Designing a minibinder for a Trichonephila THUMP domain-containing protein

The site on this THUMP domain-containing protein from Trichonephila poses a mixed chemical problem. Its strands offer backbone groups that need hydrogen-bond partners, while greasy side chains lie among arginines, lysines and glutamates. A binder must cover the greasy parts without stranding the charges. All structures and outcomes here are computed, not measured.

Target: MTDNMKEDTDYKYFKSTHTAQELILRIDSKSFNEITILLENTEKTGNIPKSNPHLYTELKNKIPRHDKITHMYFTRSGKIKISTSDPVCDVQITAIEQILNISVKANIIWEGFTSRFLLFNIPTNVHLTDVATELKNSNDIEIVEIRRILKKNSRQEASPVLITILGINAPECVKLWFFNH

Starting binder: EEFLKILEENGDYPFARSPRGRIPLSSPPVPNEDGSLEWKFLKTPEEAAEALEEDPELAEELEEIAREEEEALE

Here is the predicted structure of the unmutated complex.
């Protein structure tokens, strides 16, 4: 055990060690999970030039599985919105870092392959890593992220936590064992 | 336990709004015979509204999360 880490991070936040790309590949393919990804300029303000004649050629070159794309268009804010149900194509889109020599970032619309829910009364003296492990083992779910919701200027013995899991279908109920030790 | 009740209906599920999707709210946990705690999710918008009215700080924190996510997408 290392006792020189920042302990309050472990009580307030948990994030899966899997990258977004690894999580996309873990999605159960039994249901059609169409994932939408927004490509946006990471430089200051401005838009990716939609009138540039080389734009689609470059996108098709950077996305080998572009034939799996069901929708691709510009948003009102100048982002490129790309939708596909092919996990490999999604991974290729998320790997794009530049278009037409403009730095871009892929932002995943999580609704396409994750679901979230709020659980009340999770003890504040428990590491969220432990909560994630018990939730996973007890409910057959893959935890992506847990965020504790704390009230300002308040000492709390328990708080709500916001849990993100893989899959678009949240369970109807969740169980947790707290007497396991 | 006069918590929000879950109704099984066609209709909007109770949730907090976020650009990353809906956030269903649970009931408070109920103990099972085997020692586990069980959370069930609220099924109606009225139940979600009641839960948020009873905890305005939670509602405020969820709105802040939604603003943070909206800024990241915009």
């Amino acid at each position: 055990m290392t006792d020189n880490m920042k302990e309050d991070t472990d009580y307030k936040y948990f994030k899966s060690t899997h990258t977004a790309q690894e999580l996309i590949l873990r999605i159960d393919s039994k249901s059609f999970n169409e994932i939408t990804i927004l490509l946006e300029n990471t430089e200051k303000t401005g838009n990716i030039p939609k009138s540039n004649p080389h734009l689609y050629t470059e996108l098709k070159n950077k996305i080998p599985r572009h034939d799996k794309i069901t929708h691709m268009y510009f948003t009102r804010s100048g982002k490129i919105k790309i939708s596909t149900s092919d996990p490999v194509c999604d991974v290729q889109i998320t790997a794009i870092e530049q278009i037409l020599n403009i730095s871009v970032k892929a932002n995943i619309i999580w609704e396409g392959f994750t679901s979230r829910f709020l659980l009340f009364n999770i003890p504040t003296n428990v590491h969220l890593t432990d909560v994630a492990t018990e939730l996973k083992n007890s409910n057959d779910i893959e935890i992506v992220e847990i965020r504790r919701i704390l009230k300002k200027n308040s000492r709390q013995e328990a708080s709500p936590v916001l849990i993100t899991i893989l899959g678009i279908n949240a369970p109807e109920c969740v169980k947790l064992w707290f007497f396991n030790h | 336990e006069e918590f929000l009740k879950i109704l099984e209906e066609n209709g909007d599920y109770p949730f907090a709004r976020s650009p990353r999707g809906r956030i269903p709210l649970s009931s408070p946990p109920v103990p099972n015979e085997d020692g586990s705690l069980e959370w069930k999710f609220l099924k109606t918008p009225e139940e979600a509204a009641e839960a948020l009215e009873e905890d305005p700080e939670l509602a405020e924190e969820l709105e802040e999360i939604a603003r943070e996510e909206e800024e990241a997408l915009e």

Residues numbered up to 74 belong to the binder, and all higher numbers belong to the target. Each round is compared with the best design so far, and changes carry forward only where stated.

1. Q: What do R20→D, W39→Y and F41→I do together? A: Predicted binding is about the same. D20 leaves target W110 and R116, removing a like-charge pairing. Y39 keeps the backbone bond to V174 but loses I122 and the bond to F120, while I41 gains a backbone bond to E172. The pose shifts, and gains may offset losses.

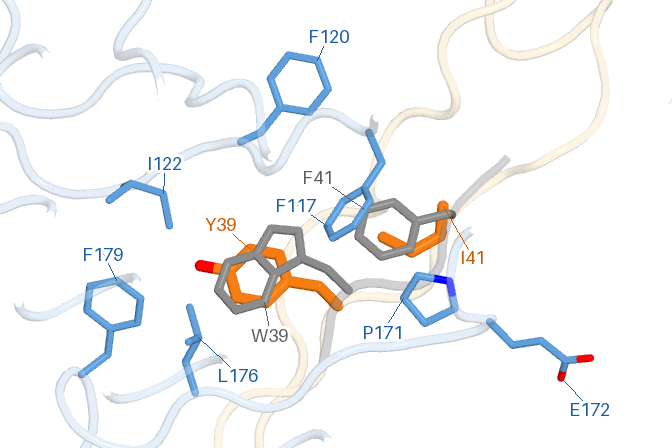
W39→Y and F41→I near target F117, F120 and L176, with the old binder overlaid on the new pose, old side chains gray, new ones orange and target residues blue. Each close-up shows one of several predicted models, with close polar atoms joined by dashes; the text goes by what most predictions agree on, which may be fewer bonds.

2. Q: How does K40→R, in the third strand, fare? A: It is predicted to be harmless. Both long, positive side chains only graze target E172 and C173.

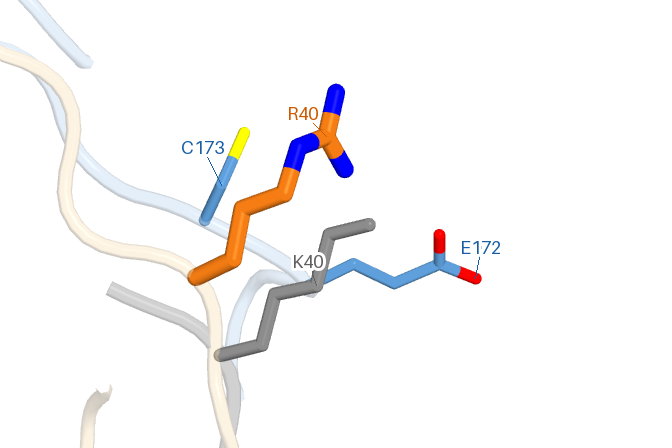
K40→R beside target E172 and C173.

3. Q: What follows from E68→S, in the third helix? A: The prediction is essentially unchanged. A hydrogen bond to target R147 replaces the salt bridge, so a small polar group seems to suffice.

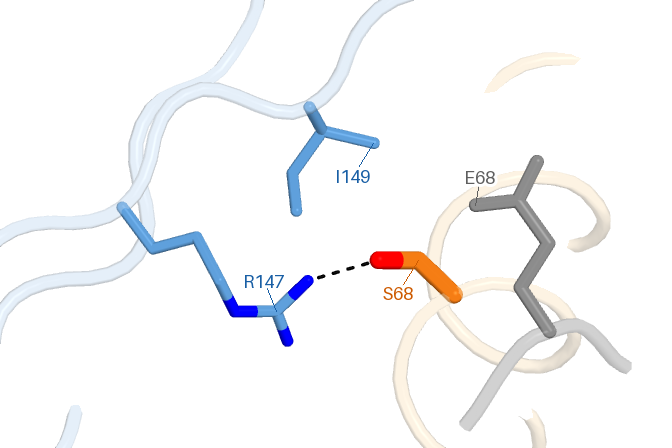
E68→S near target R147 and I149, with the old binder overlaid.

4. Q: What about E61→M, in the same helix? A: The two designs score about level. Methionine keeps target I149 and adds L150 and K151, but binder L58 loses I149, perhaps cancelling the gain.

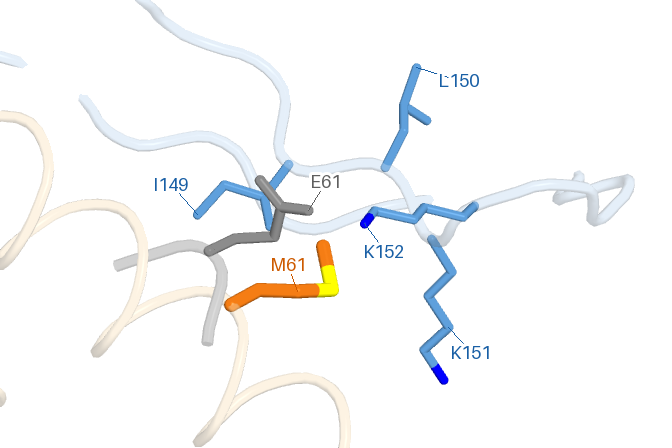
E61→M with target I149, L150 and K151.

5. Q: What does E38→G do in the third strand? A: It is harmless in the prediction. Packing against target C173 and K175 fades, but binder D34 and S36 pick up K175, which may compensate.

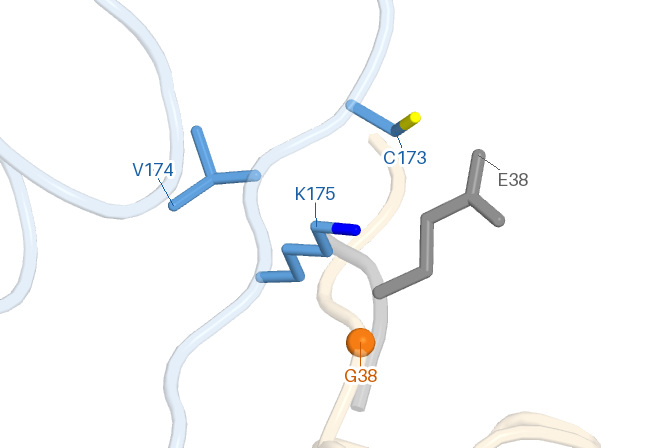
E38→G beside target C173, V174 and K175.

6. Q: How do L25→Y, N32→W and E57→Q fare? A: They come out about even. Y25 adds target F120 to its L118 contact, W32 settles against K175, and Q57 stays on K151. Binder S18 loses its bond to R116, and the extra aromatic surface brings no net gain.

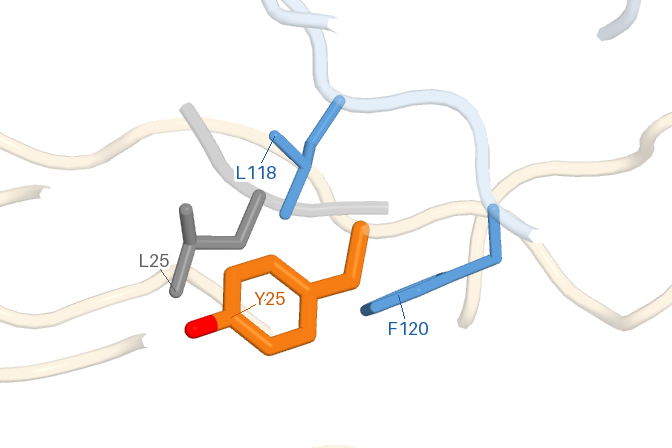
L25→Y with target L118 and F120.

7. Q: What happens with P24→R, in the first strand? A: Predicted binding is stronger, and the change carries forward. Proline already pairs with the backbone of target L118 but has no amide hydrogen to donate. Arginine adds a backbone bond to R116, and also reaches A170 and the P171 backbone. Fuller strand pairing plausibly explains the gain, although binder S26 loses some bonds.

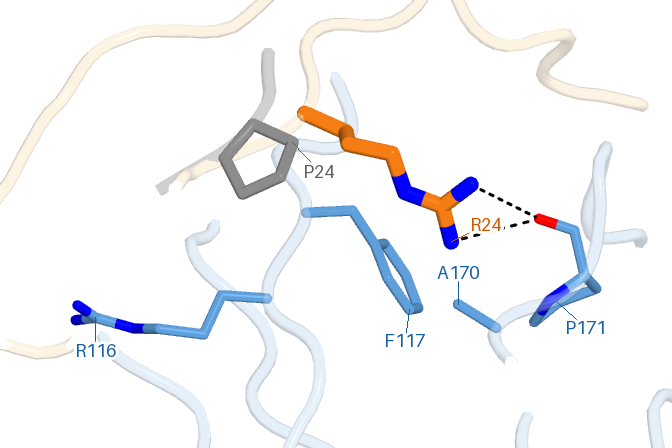
P24→R with target R116, F117, A170 and P171.

8. Q: What is the effect of L58→F, in the third helix? A: It is predicted to be harmful. Leucine spans target L118, F120 and I149, whereas phenylalanine keeps only F120, and binder L25 loses L118 too. The rigid ring probably fits this hydrophobic patch less well.

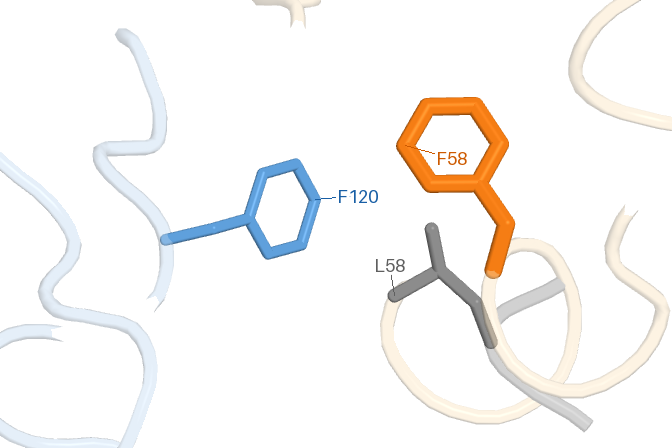
L58→F beside target F120, with the old binder overlaid.

9. Q: Where do S36→D, W39→V and I65→M leave the design? A: It comes out behind in the prediction. D36 slips off target W177, and V39 loses I122, L176 and the bond to F120, while M65 adds L162. Replacing a large ring with valine is a plausible cause, but it is not isolated.

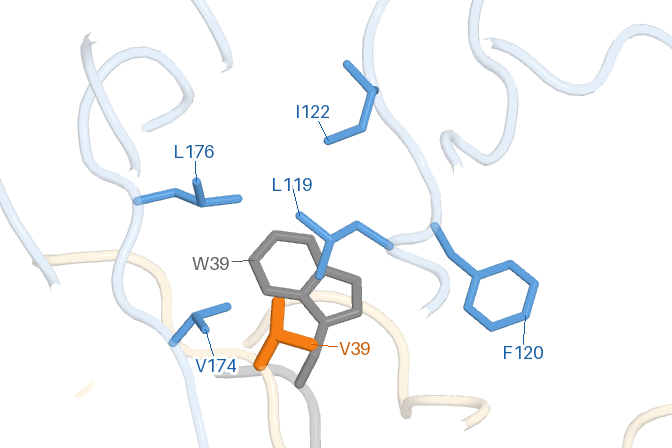
W39→V among target L119, F120, I122, V174 and L176.

10. Q: What comes of N32→V, L62→W and L73→F? A: Predicted binding is far weaker. Position 32 still only brushes target K175, W62 gains L118, and F73 loses the leucine's contact with I109. The pose shifts, perhaps to accommodate the bulkier helix residues, though no one change can be blamed.

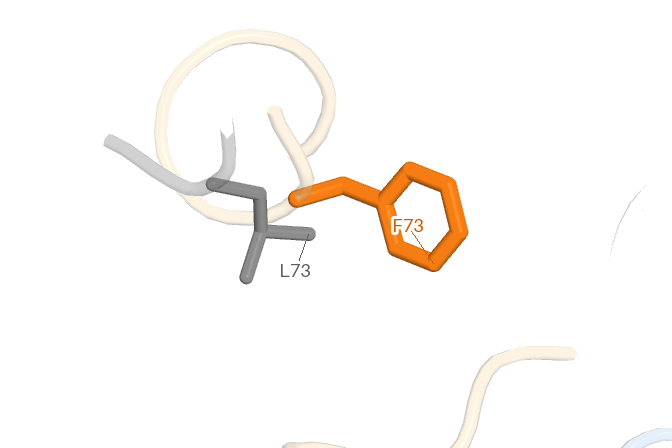
L73→F with the old binder overlaid and no target residue near enough to draw.

11. Q: How does S26→F, in a loop, turn out? A: It is inferior by the score. Serine hydrogen-bonds to the backbone of target L118. Phenylalanine bonds there through its own backbone and lies against F117, L119, P171, C173 and V174. However, binder F41 loses F117 and C173, suggesting that the two rings compete for one space.

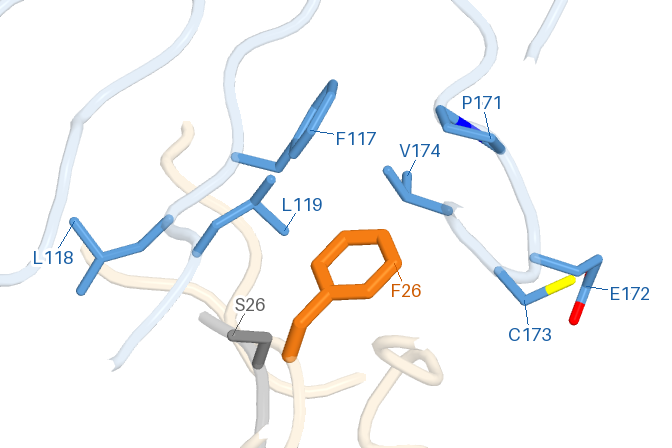
S26→F among target F117, L118, L119, C173 and V174.

12. Q: What do L25→A, N32→L and L58→A do? A: The design falls far behind in the prediction. L32 gains target K175, but A25 loses its hold on L118, and A58 on L118, F120 and I149. Shortening both leucines probably leaves this patch poorly covered, though their shares cannot be separated.

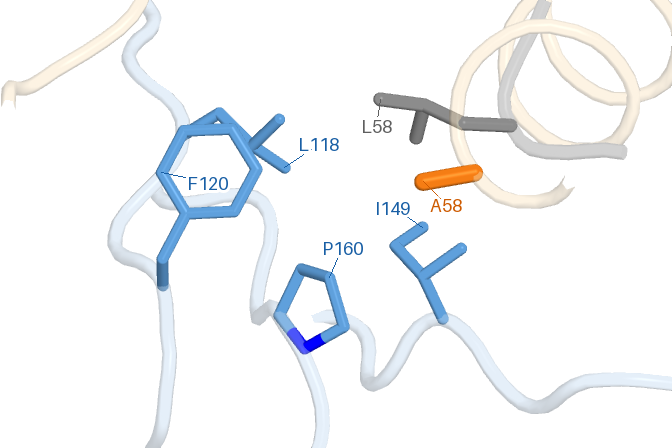
L58→A near target L118, F120, I149 and P160.

13. Q: What is the result of E68→Y? A: Predicted binding is weaker. The ring rests against target R147 in place of the salt bridge, while binder I65, A72 and L73 lose contacts. Since serine is tolerated here, the likely problem is bulk or the missing polar bond, more than lost charge.

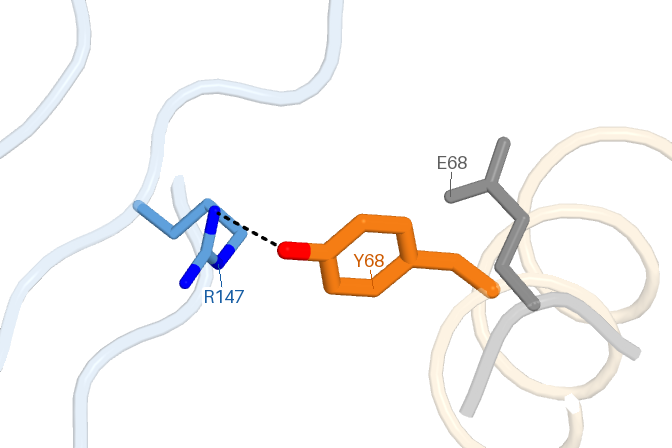
E68→Y beside target R147, with the old binder overlaid.

14. Q: How do P31→R, S36→E and F41→M perform? A: They come out ahead in the prediction and are all kept. R31 comes within loose reach of target N180, where proline has no steady contact. E36 stays on W177. M41 retains F117 and the backbone bond to E172 but touches fewer residues overall. These contacts do not clearly explain the gain.

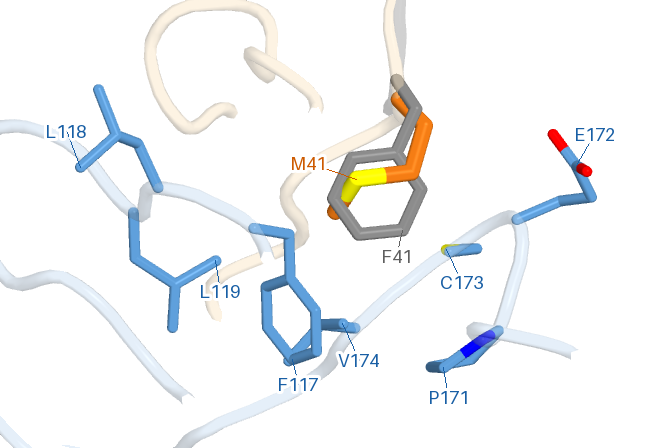
F41→M near target F117, P171, E172 and C173.

15. Q: What follows from R20→K, R22→P and E64→R? A: The set is predicted to be helpful and carries forward. K20 keeps the salt bridge to target E145 and gains W110 and a bond from its backbone to T114. P22 forms a backbone bond with R116, which arginine only grazes, and binder P19 forms one with E111. R64 sits near the like-charged R147. Better loop pairing may be responsible, but no change is tested alone.

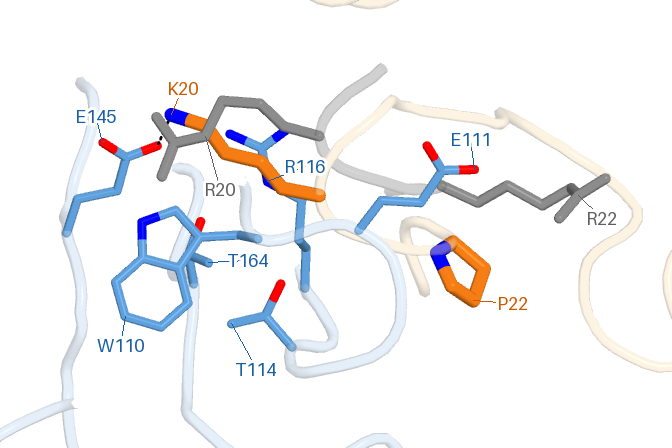
R20→K and R22→P with target W110, E111, T114, R116 and E145.

16. Q: What about S18→P, R31→L and D55→E? A: This design is inferior by the score. P18 drops the hydrogen bond to target R116, L31 drops those to F179 and N180, and E55 loses a marginal touch on K151. Binder P19 and K20 also lose backbone bonds. Neither proline nor leucine has a polar side chain, which may explain the decline.

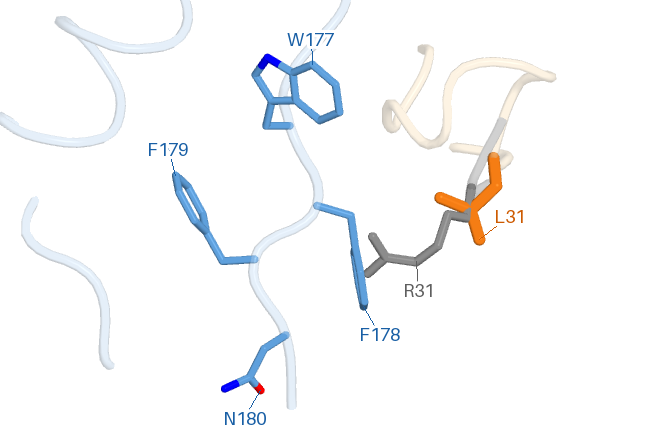
R31→L near target W177, F178, F179 and N180.

17. Q: What happens with W39→M, K43→N and I65→M? A: Predicted binding is much weaker. M39 retains target L119 and L176 but loses I122 and the bond to F120. N43 loses a faint contact with E172, M65 adds I149, and binder K20 loses W110 and T114. Losing the ring may matter, but I65→M also accompanies valine in round 9, so the cause stays uncertain.

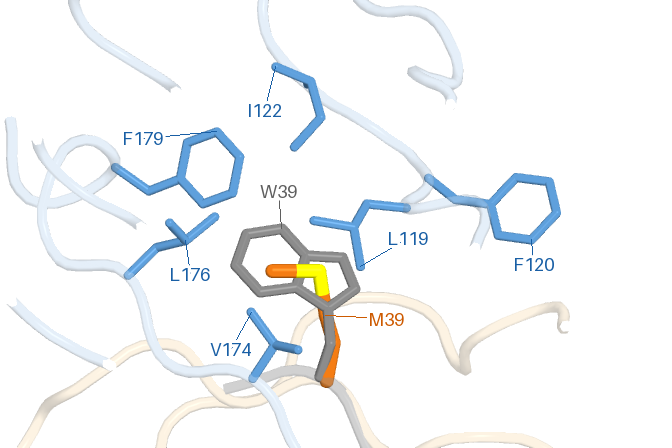
W39→M among target L119, F120, I122 and L176.

The best design overall comes from round 15 and combines R20→K, R22→P, P24→R, P31→R, S36→E, F41→M and E64→R. It is far ahead of the start in the prediction, and its interface is modelled with confidence.

Final binder: EEFLKILEENGDYPFARSPKGPIRLSSPPVRNEDGELEWKMLKTPEEAAEALEEDPELAEELERIAREEEEALE

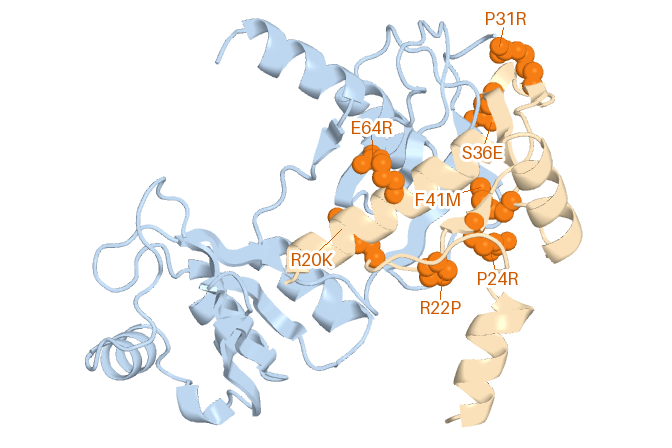
The final complex, with the target pale blue, the binder pale orange and side chains that differ from the start as orange spheres.

What does this target want? The predictions favor backbone pairing, through binder positions 19 to 24 along target E111 to L118, and positions 37, 39 and 41 along L176, V174 and E172. Arginine in place of proline at 24 is the one gain traced to a single change.

They also favor well-fitted hydrophobic side chains: leucine at 58 against L118 and F120, with leucine or possibly tyrosine at 25. Position 39 appears to suit an aromatic ring over L119 and L176, since tryptophan is retained and tyrosine tolerated in a combined change. Around the edges, the favored design has polar groups: serine at 18 for R116, lysine at 20 for E145, arginine at 31 for N180, and glutamate at 68 for R147, where serine also serves.

The predictions argue against phenylalanine at 26 or 58 and tyrosine at 68. On evidence from combined changes only, they also discourage shrinking 25 and 58, enlarging 62 and 73, and removing the ring at 39. Extra contact pays little when it displaces a neighbour.